# Side-chain requirements of an antibody interface with a DUF433 protein

The site on this DUF433 domain-containing protein from Planctomycetota posed a mixed chemical problem: an antibody Fv had to cover hydrophobic helix faces while accommodating charged side chains and exposed backbone. All structures and binding effects described here were computed and would need confirmation by experiment.

Target: MTAAIIDRGRGPEIAGTRITVFDVLDYVQAGWDDKGIAVVLSLGTDQVRAAREYIENHPAEIQAGFQRIKERIGRGNPPEVQAKLAAARAKLRARLERARQNGGQGNGNAEHPG

Starting Fv: VH: QVQLVQSGAELKKPGSSVKVSCKASGYSLIFYNFNWVKQAPGQGLEWIGRIALLTGETHYNQDFKDKATLTVDKSTNTAYMELSSLRSEDTAVYYCARLYNGSLRDWGQGTLVTVSS VL: DIQMTQSPSTLSASVGDRVTITCKASENDFFSLSWYQQKPGKAPKLLIYGDDELQTGVPSRFSGSGSGTDFTLTISSLQPDDFATYYCGQLYDETLTFGQGTKVEVK

The two are predicted to dock like this:
């Protein structure tokens, strides 16, 4: 079990990744569940839960950090957040369509090419 | 400990509009989103849309895009839903709720809007 | 858009019965299914999230199962407090969709 939140100078991040809790926060605010977030960020669900728990247990720190990020990059623009979420949805849709094409047979042997 | 408190019942005439409020309290309010759900008398649940408190970003059910307008006031942690051009089929209880981890976890008490001539 | 179909629409049962309610989604999604309970004059209440996770404070006689497009809510031994209407719901492509509801009433 290695799902830990650490800080290497970029704010709290998921250990072993470049993903901060602020990267996860966009999806948490949008109401996404752990499975969806895990797929789009290429994380384990235990890593998503760790980030979610950190956010819930450090609300003042996360709010302050999120506001500083928004101020440095500009105001948190709905088009930017919308574009990020739309791209994530497209990625999930594509993965689901691949699963439907393969899962209709349930064929484990179809995974020969890399 | 999230609580959502909605404004009181409304009696409206056809063609008018109504604005329902939903005030949030609890920890980390800036991360809240507000979802609105319609329930007509004797009917099921129908999602209207969602608005984020921090950014004002909205998502609407297409069936309500020309009926409902969602706004927020960050200074009072309050979301608003305005229903325009009211008709009799808009008579319903309207709920606000918070979407968290894929589910509507926290619900307001509901606001009855009655449209009658 | 996704459509959620619940079965049955109405169910008559007695205290102690095992009650099963099904929900079918028109498409598979990575997002989880939720179950809600609603009593007359009250807001809905979350029972099950993440397909099969029990919300805090919900009695263990409630359980959720299923995956993909087929989901089931089970009440292992119906109690007087369980006569209510039940809804499934799922977040799909930024929208929330509910089943039409299942009313569980006294036989």
């Amino acid at each position: 079990m290695t799902a830990a939140i650490i800080d290497r100078g970029r704010g709290p991040e998921i250990a072993g990744t470049r993903i901060t809790v602020f990267d996860v926060l966009d999806y948490v605010q949008a109401g996404w569940d752990d499975k969806g977030i895990a797929v789009v960020l290429s994380l384990g669900t235990d890593q998503v839960r760790a980030a979610r728990e950190y956010i819930e247990n450090h609300p003042a720190e996360i709010q302050a950090g999120f506001q500083r990020i928004k101020e440095r990059i500009g105001r948190g623009n709905p088009p930017e957040v919308q574009a990020k979420l739309a791209a994530a949805r497209a990625k999930l849709r594509a993965r689901l369509e691949r699963a439907r094409q393969n899962g209709g047979q349930g064929n484990g042997n179809a995974e020969h090419p890399g | 400990q999230v609580q959502l408190v909605q404004s009181g019942a409304e009696l409206k005439k056809p063609g008018s509009s109504v604005k329902v409020s939903c005030k949030a309290s609890g920890y980390s309010l800036i991360f809240y989103n507000f979802n609105w759900v319609k329930q007509a008398p004797g009917q099921g649940l129908e999602w209207i849309g969602r608005i984020a408190l921090l950014t004002g970003e909205t998502h609407y059910n297409q069936d309500f895009k020309d009926k409902a307008t969602l706004t927020v006031d960050k200074s009072t942690n309050t979301a608003y839903m305005e229903l325009s051009s009211l008709r009799s089929e808009d008579t319903a209880v309207y709920y606000c709720a918070r979407l968290y981890n894929g589910s509507l976890r926290d619900w307001g008490q509901g606001t009855l809007v009655t449209v009658s001539s | 858009d996704i459509q959620m179909t619940q079965s049955p629409s109405t169910l008559s049962a007695s205290v102690g019965d095992r009650v099963t309610i099904t929900c079918k989604a028109s498409e598979n999604d990575f997002f989880s299914l939720s179950w809600y309970q609603q009593k007359p004059g009250k807001a809905p209440k979350l029972l099950i999230y993440g397909d099969d996770e029990l919300q805090t404070g919900v009695p263990s006689r409630f359980s959720g199962s299923g995956s993909g497009t087929d989901f089931t809510l089970t009440i292992s031994s119906l109690q007087p407090d369980d006569f209510a209407t039940y809804y499934c719901g799922q977040l799909y492509d930024e929208t929330l969709t509910f089943g039409q509801g299942t009313k569980v009433e006294v036989k």

Numbering runs sequentially along each chain rather than by an antibody scheme. Residues labelled heavy-chain or light-chain belong to the Fv, and all others to the target. Each mutant was built on and compared with the baseline, the best design up to that point.

## The Gly31 loop and flanking helices

The first mutant combined heavy-chain N33R and G102D with light-chain Y92L and D93E. The original heavy-chain residues hydrogen-bonded to the backbone of Gln29 and Gly31, respectively, while the light-chain pair grazed Arg93 and Arg89. This mutant was predicted to bind far worse than the baseline. It could not be placed reliably, although crowding at the close backbone contacts was a plausible cause.

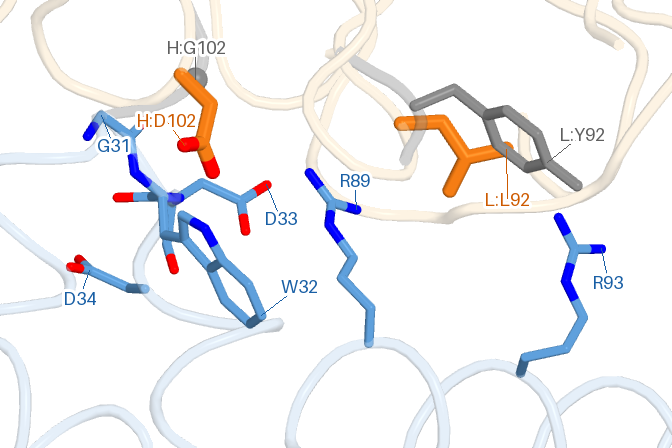
Heavy-chain G102D and light-chain Y92L, laid onto the earlier pose near Gly31, Arg89 and Arg93, with old side chains gray, new ones orange and target residues blue. Throughout, dashed lines are the polar contacts of just the one model drawn; a bond that most other predictions lack is treated as absent in the text.

Light-chain F30V, Y92F and E94D replaced residues that, respectively, packed against Leu92 and Leu96, brushed Arg93, and formed a salt bridge with Arg89. Predicted recognition was essentially intact, and the baseline stayed. The salt bridge and most of this packing disappeared, suggesting that they contributed little at this stage.

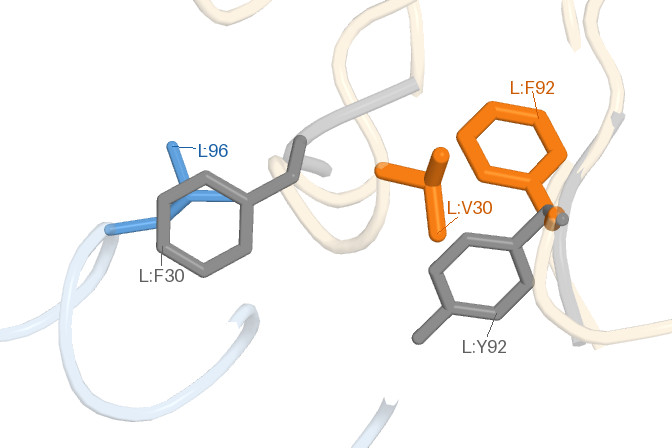
Light-chain F30V and Y92F near Leu96, with the old binder laid onto the new pose.

Heavy-chain E57M and N101R were paired with light-chain D93G. Heavy-chain Glu57 had touched Pro78 and hydrogen-bonded to Gln82, heavy-chain Asn101 had bonded to Arg52 and the Asp34 backbone, and light-chain Asp93 had grazed Arg89. Swapping these in gave a stronger predicted binder, which became the baseline. The methionine lay against Pro78, Val81 and Gln82, while the arginine formed a salt bridge with Asp34 and a backbone bond with Gly31. Together these gains may have outweighed its proximity to the like charges of Arg49 and Arg52.

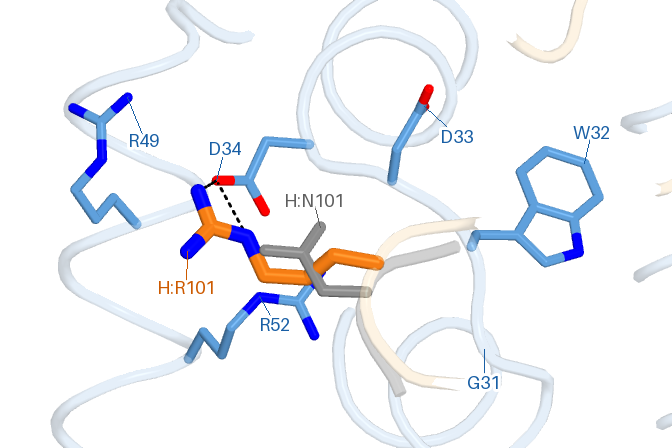
Heavy-chain N101R with Gly31, Asp34, Arg49 and Arg52.

## The Glu56 helix and light-chain contacts

Heavy-chain Y100K accompanied light-chain F30V and Y92F. Heavy-chain Tyr100 had packed against Arg52 and Glu56 and hydrogen-bonded to the latter; light-chain Phe30 had covered Trp32 and Leu92, and light-chain Tyr92 had brushed Arg93. The mutant was computed to hold the target less well than the baseline. The pose shifted, the valine lost contact, and the lysine scarcely reached Glu56 despite its complementary charge. Because both light-chain replacements had been tolerated earlier, losing heavy-chain Tyr100 was the likelier cause.

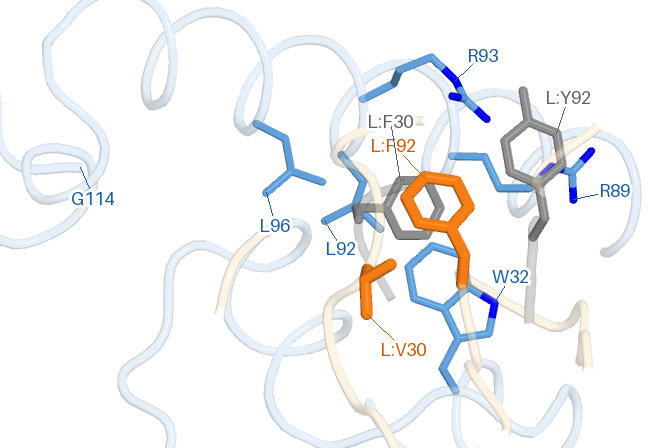
Light-chain Y92F and F30V with Trp32, Leu92 and Arg93.

Heavy-chain L54Y and Y100F were tested with light-chain F31I. These altered the leucine against Gln29 and Phe66, the tyrosine bonded to Glu56, and the phenylalanine against Trp32. Modelled recognition was poorer, and the pose moved. The new tyrosine met Gln63 and Phe66, while heavy-chain Phe100 only grazed Glu56. The missing hydroxyl may have mattered, but its effect was not isolated.

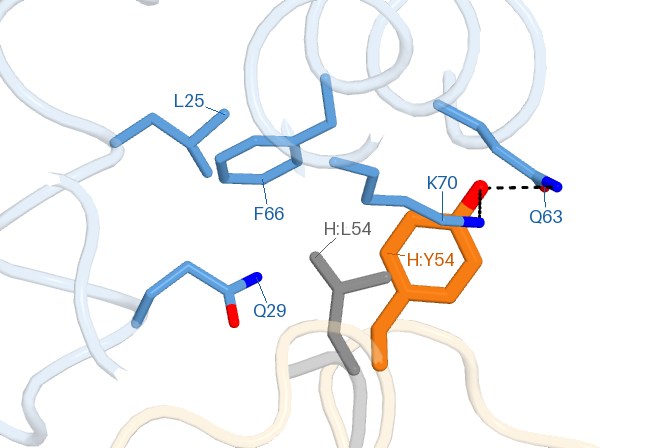
Heavy-chain L54Y with Gln29, Gln63 and Phe66.

Light-chain E94D alone shortened the side chain paired with Arg89. It left an about equally good predicted binder and was not retained. The aspartate hardly reached Arg89, so this salt bridge appeared dispensable.

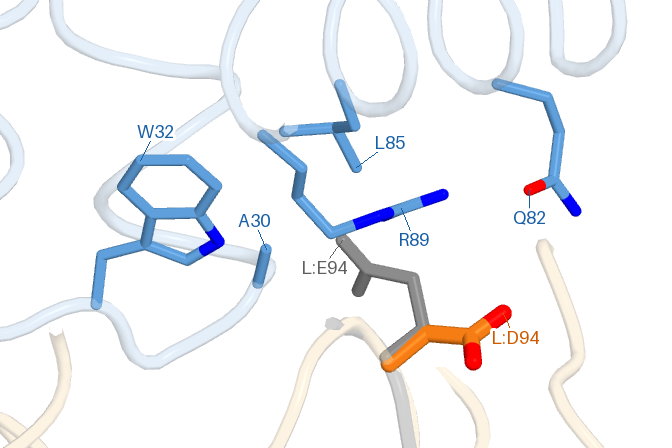
Light-chain E94D with Arg89 and Leu85.

## Around Phe66 and Gln29

Heavy-chain T55I replaced a threonine resting against Phe66. The Fv bearing it was predicted to bind better and became the baseline. Isoleucine contacted Gln29, Phe66 and Val81, and heavy-chain Tyr32 gained a hydrogen bond to Glu56. Exchanging a hydroxyl for hydrocarbon while keeping the β-branch probably suited this largely nonpolar patch.

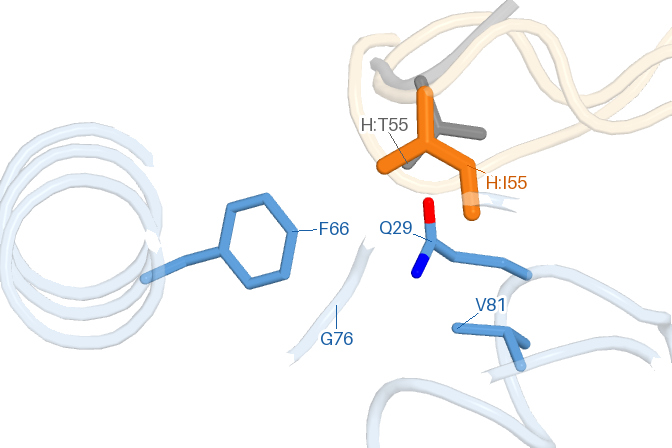
Heavy-chain T55I with Gln29, Phe66 and Val81.

Heavy-chain A52L enlarged a residue that just reached Gln29. Computed recognition was about the same, and the baseline stood. Leucine packed against Gln29, but lost contacts with Gln63 and Glu56 elsewhere may have cancelled the gain.

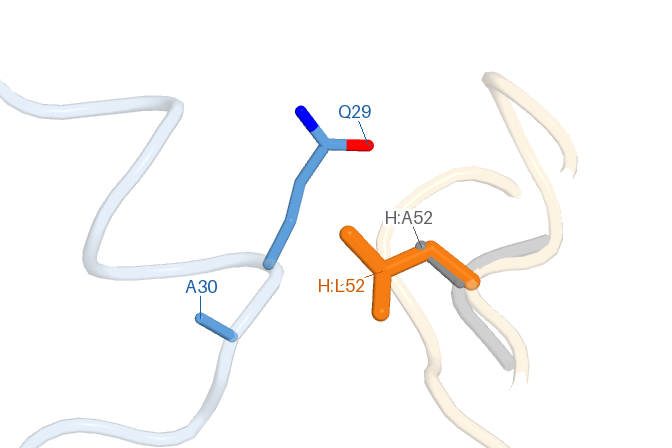
Heavy-chain A52L with Gln29 and Ala30.

Heavy-chain N33F removed the amide that bonded to the Gln29 backbone. This single replacement produced a far weaker predicted binder. The ring packed against Val28 and Gln29, but the hydrogen bond was lost, as were nearby contacts with Glu56 and Pro59. The position evidently suited a small polar group better than a bulky ring.

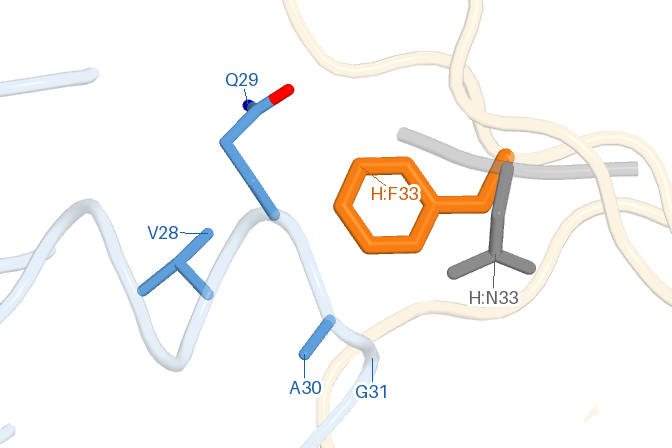
Heavy-chain N33F with Val28 and Gln29.

## The Leu25 patch and Trp32

Heavy-chain Y27P and F31L were combined with light-chain N28D. Heavy-chain Tyr27 had brushed Glu56, heavy-chain Phe31 had nestled among Leu25, Ile55, Pro59, Ile62 and Gln63, and light-chain Asn28 had touched Leu96. This mutant was expected to bind far worse than the baseline. The leucine kept Ile55 but otherwise moved toward Val28 and Glu56, and the aspartate barely met Leu96. Poorer filling of the hydrophobic patch was a likely contributor, though proline could also have strained the loop.

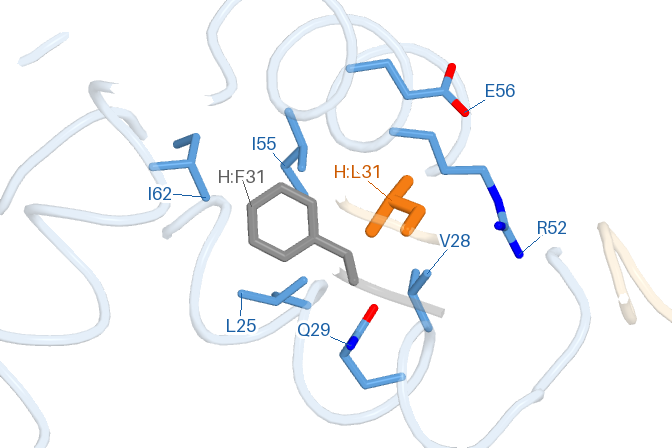
Heavy-chain F31L with Leu25, Val28, Ile55 and Ile62.

Heavy-chain Y27A, L29S and A52T were introduced with light-chain L91Y. Heavy-chain Tyr27 and Ala52 had only grazed Glu56 and Gln29, and neither leucine had steady target contact. Predicted recognition was better, and all four replacements entered the baseline. The threonine packed against Gln29, while the new tyrosine lay against Trp32 and hydrogen-bonded to the Ala30 backbone. These contacts may explain the gain, but none was tested alone.

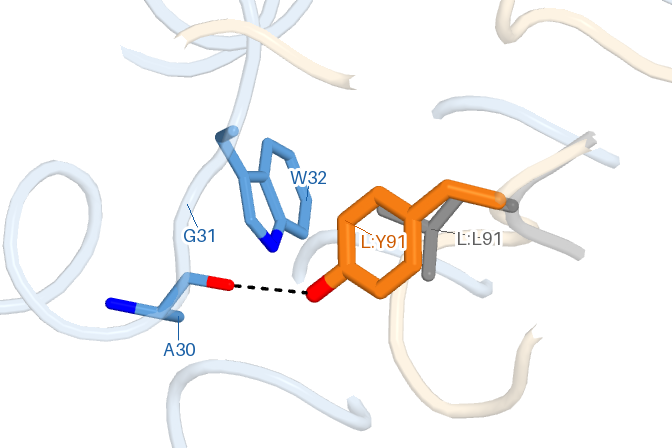
Light-chain L91Y with Ala30, Gly31 and Trp32.

## CDR-H2 and the CDR1 loops

Heavy-chain L54Y, I55M and L99V were joined by light-chain F30V. Heavy-chain Leu54 and Ile55 had shared Phe66, heavy-chain Leu99 had touched Gly31, and light-chain Phe30 now spanned Lys35, Gly36, Val39 and Leu92. The replacements left a weaker predicted binder with a shifted pose. The tyrosine bonded to Gln63, but the methionine left Val81 for Lys70, Asn77 and Pro78, and light-chain Val30 lost contact. Heavy-chain Phe31 also slipped off Leu25 and Ile62, suggesting that the new contacts displaced more useful packing.

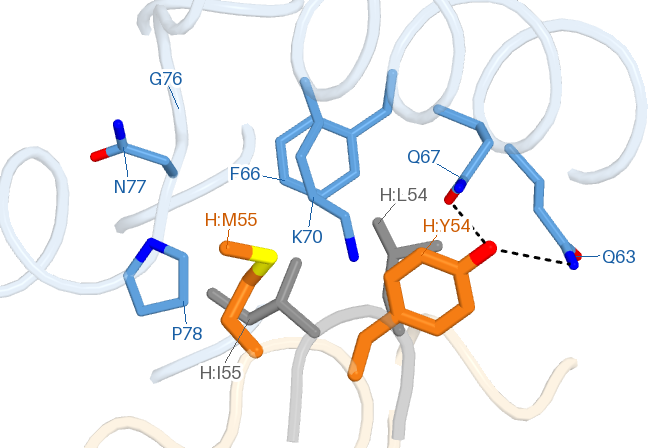
Heavy-chain I55M and L54Y with Gln63, Phe66, Lys70 and Pro78.

Heavy-chain N33D, L54A and I55F were combined with light-chain Y92I. The old residues had provided the Gln29 backbone bond, packing around Phe66 and Val81, and a light-chain backbone bond to Arg89. The mutant was modelled to bind far worse. The Arg89 bond survived, but the aspartate lost contact, the alanine left Phe66, and the phenylalanine touched Lys70 instead of Val81. Aspartate lacks the amide's hydrogen-bond donor, which probably compounded the lost packing.

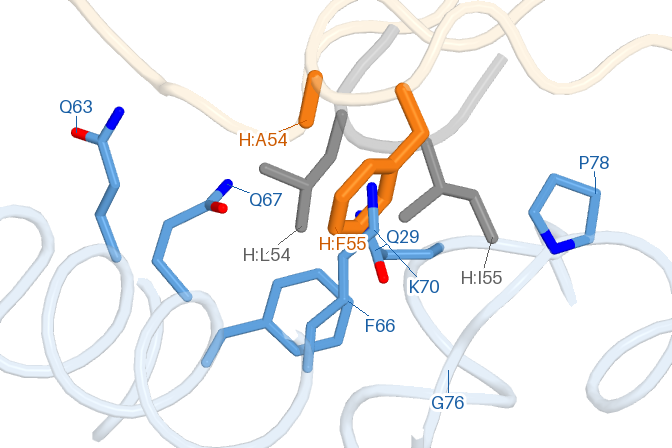
Heavy-chain I55F and L54A with Gln29, Phe66 and Lys70.

Heavy-chain S28N, F31I and N33T accompanied light-chain F31I. The heavy-chain residues had engaged Glu56, the Leu25 patch and the Gln29 backbone, respectively, while the light-chain ring had covered Trp32 and Leu92. Computed recognition was far poorer. Threonine preserved the Gln29 bond, but heavy-chain Ile31 moved to Val28 and Glu56, and light-chain Ile31 made no lasting contact. Keeping that bond was thus insufficient, perhaps because both rings were gone.

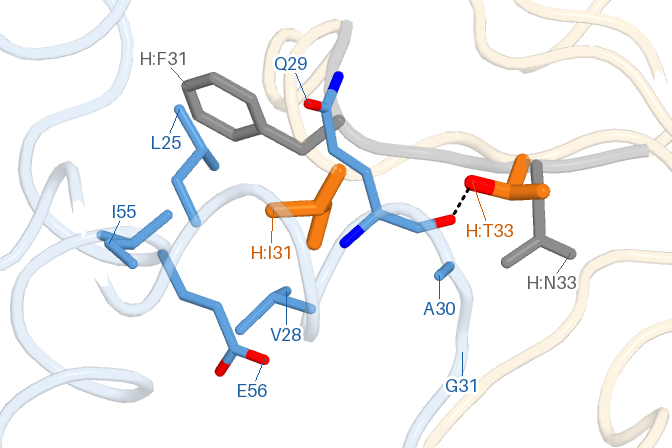
Heavy-chain F31I and N33T with Leu25, Val28, Gln29 and Glu56.

Light-chain N28R, Y91L and Y92N altered residues contacting Leu96, Ala30 and Trp32, and Arg89, respectively. They left an about equally good predicted binder, so the baseline stayed. The arginine kept Leu96 while approaching the like charge of Arg100, the leucine lost the Ala30 bond, and the asparagine added packing against Arg89. Either these effects balanced, or light-chain Tyr91 mattered less than its contacts implied.

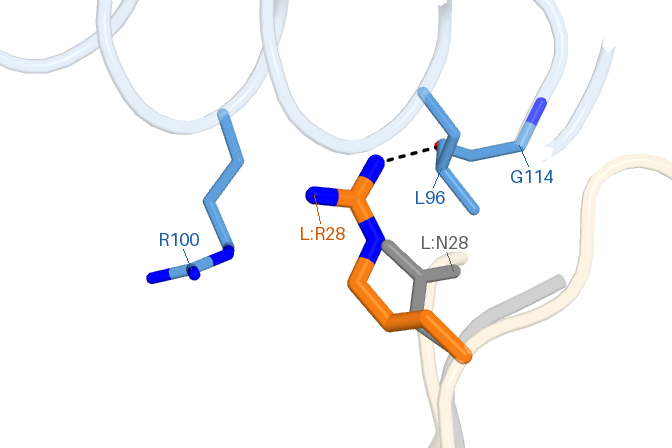
Light-chain N28R with Leu96 and Arg100.

Heavy-chain I55L exchanged the residue against Phe66 and Val81 for its isomer. The mutant was predicted to bind worse than the baseline. Leucine touched the same partners, so local contacts did not explain the result, although light-chain Phe30 withdrew from Lys35, Gly36 and Val39. Side-chain branching may have influenced how the Fv was seated.

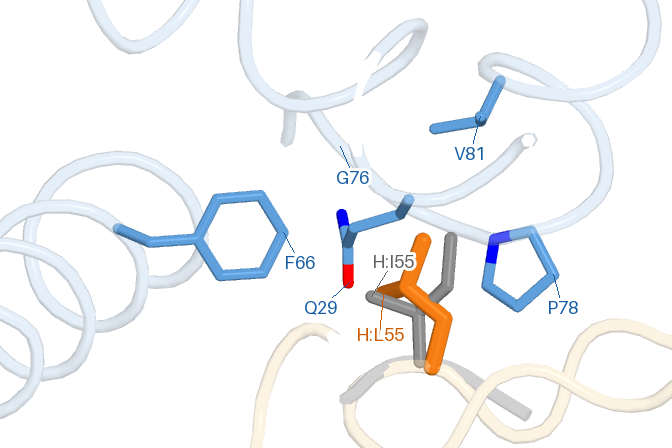
Heavy-chain I55L with Phe66 and Val81.

## The assembled interface

The best design carried heavy-chain Y27A, L29S, A52T, T55I, E57M and N101R, with light-chain L91Y and D93G. It was predicted to bind far better than the starting Fv, with a confidently modelled interface.

Best Fv: VH: QVQLVQSGAELKKPGSSVKVSCKASGASSIFYNFNWVKQAPGQGLEWIGRITLLIGMTHYNQDFKDKATLTVDKSTNTAYMELSSLRSEDTAVYYCARLYRGSLRDWGQGTLVTVSS VL: DIQMTQSPSTLSASVGDRVTITCKASENDFFSLSWYQQKPGKAPKLLIYGDDELQTGVPSRFSGSGSGTDFTLTISSLQPDDFATYYCGQYYGETLTFGQGTKVEVK

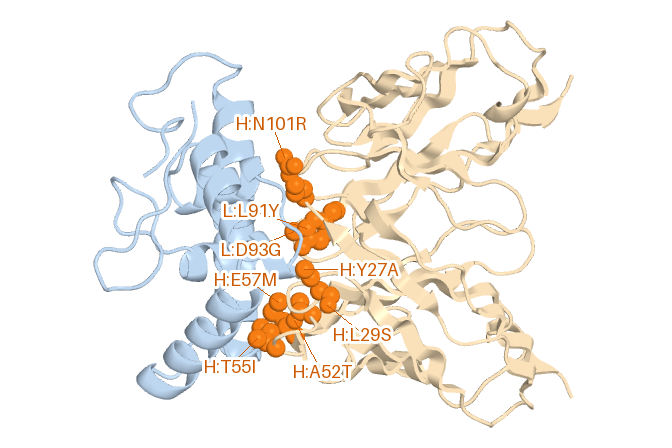
The final complex, with the target pale blue, the Fv pale orange and side chains that differ from the start as orange spheres.

The predictions most directly favored β-branched, nonpolar heavy-chain Ile55 against Phe66 and Val81, and the small amide of heavy-chain Asn33 at the Gln29 backbone. Combined replacements also supported aromatic heavy-chain Phe31 in the Leu25 patch, heavy-chain Tyr100 at Glu56, and hydrophobic heavy-chain Leu54 and Met57 near Phe66 and Val81. Heavy-chain Arg101 opposite Asp34 and light-chain aromatics around Trp32 were likewise supported only in combination, and light-chain Tyr91 appeared replaceable, as did the salt bridge to Arg89.

The predictions disfavored a bulky ring at heavy-chain position 33 and leucine or threonine at heavy-chain position 55. Less certainly, they argued against charge at heavy-chain positions 33 and 102, tyrosine at heavy-chain position 54, and aliphatic substitutes for Phe31 in either chain.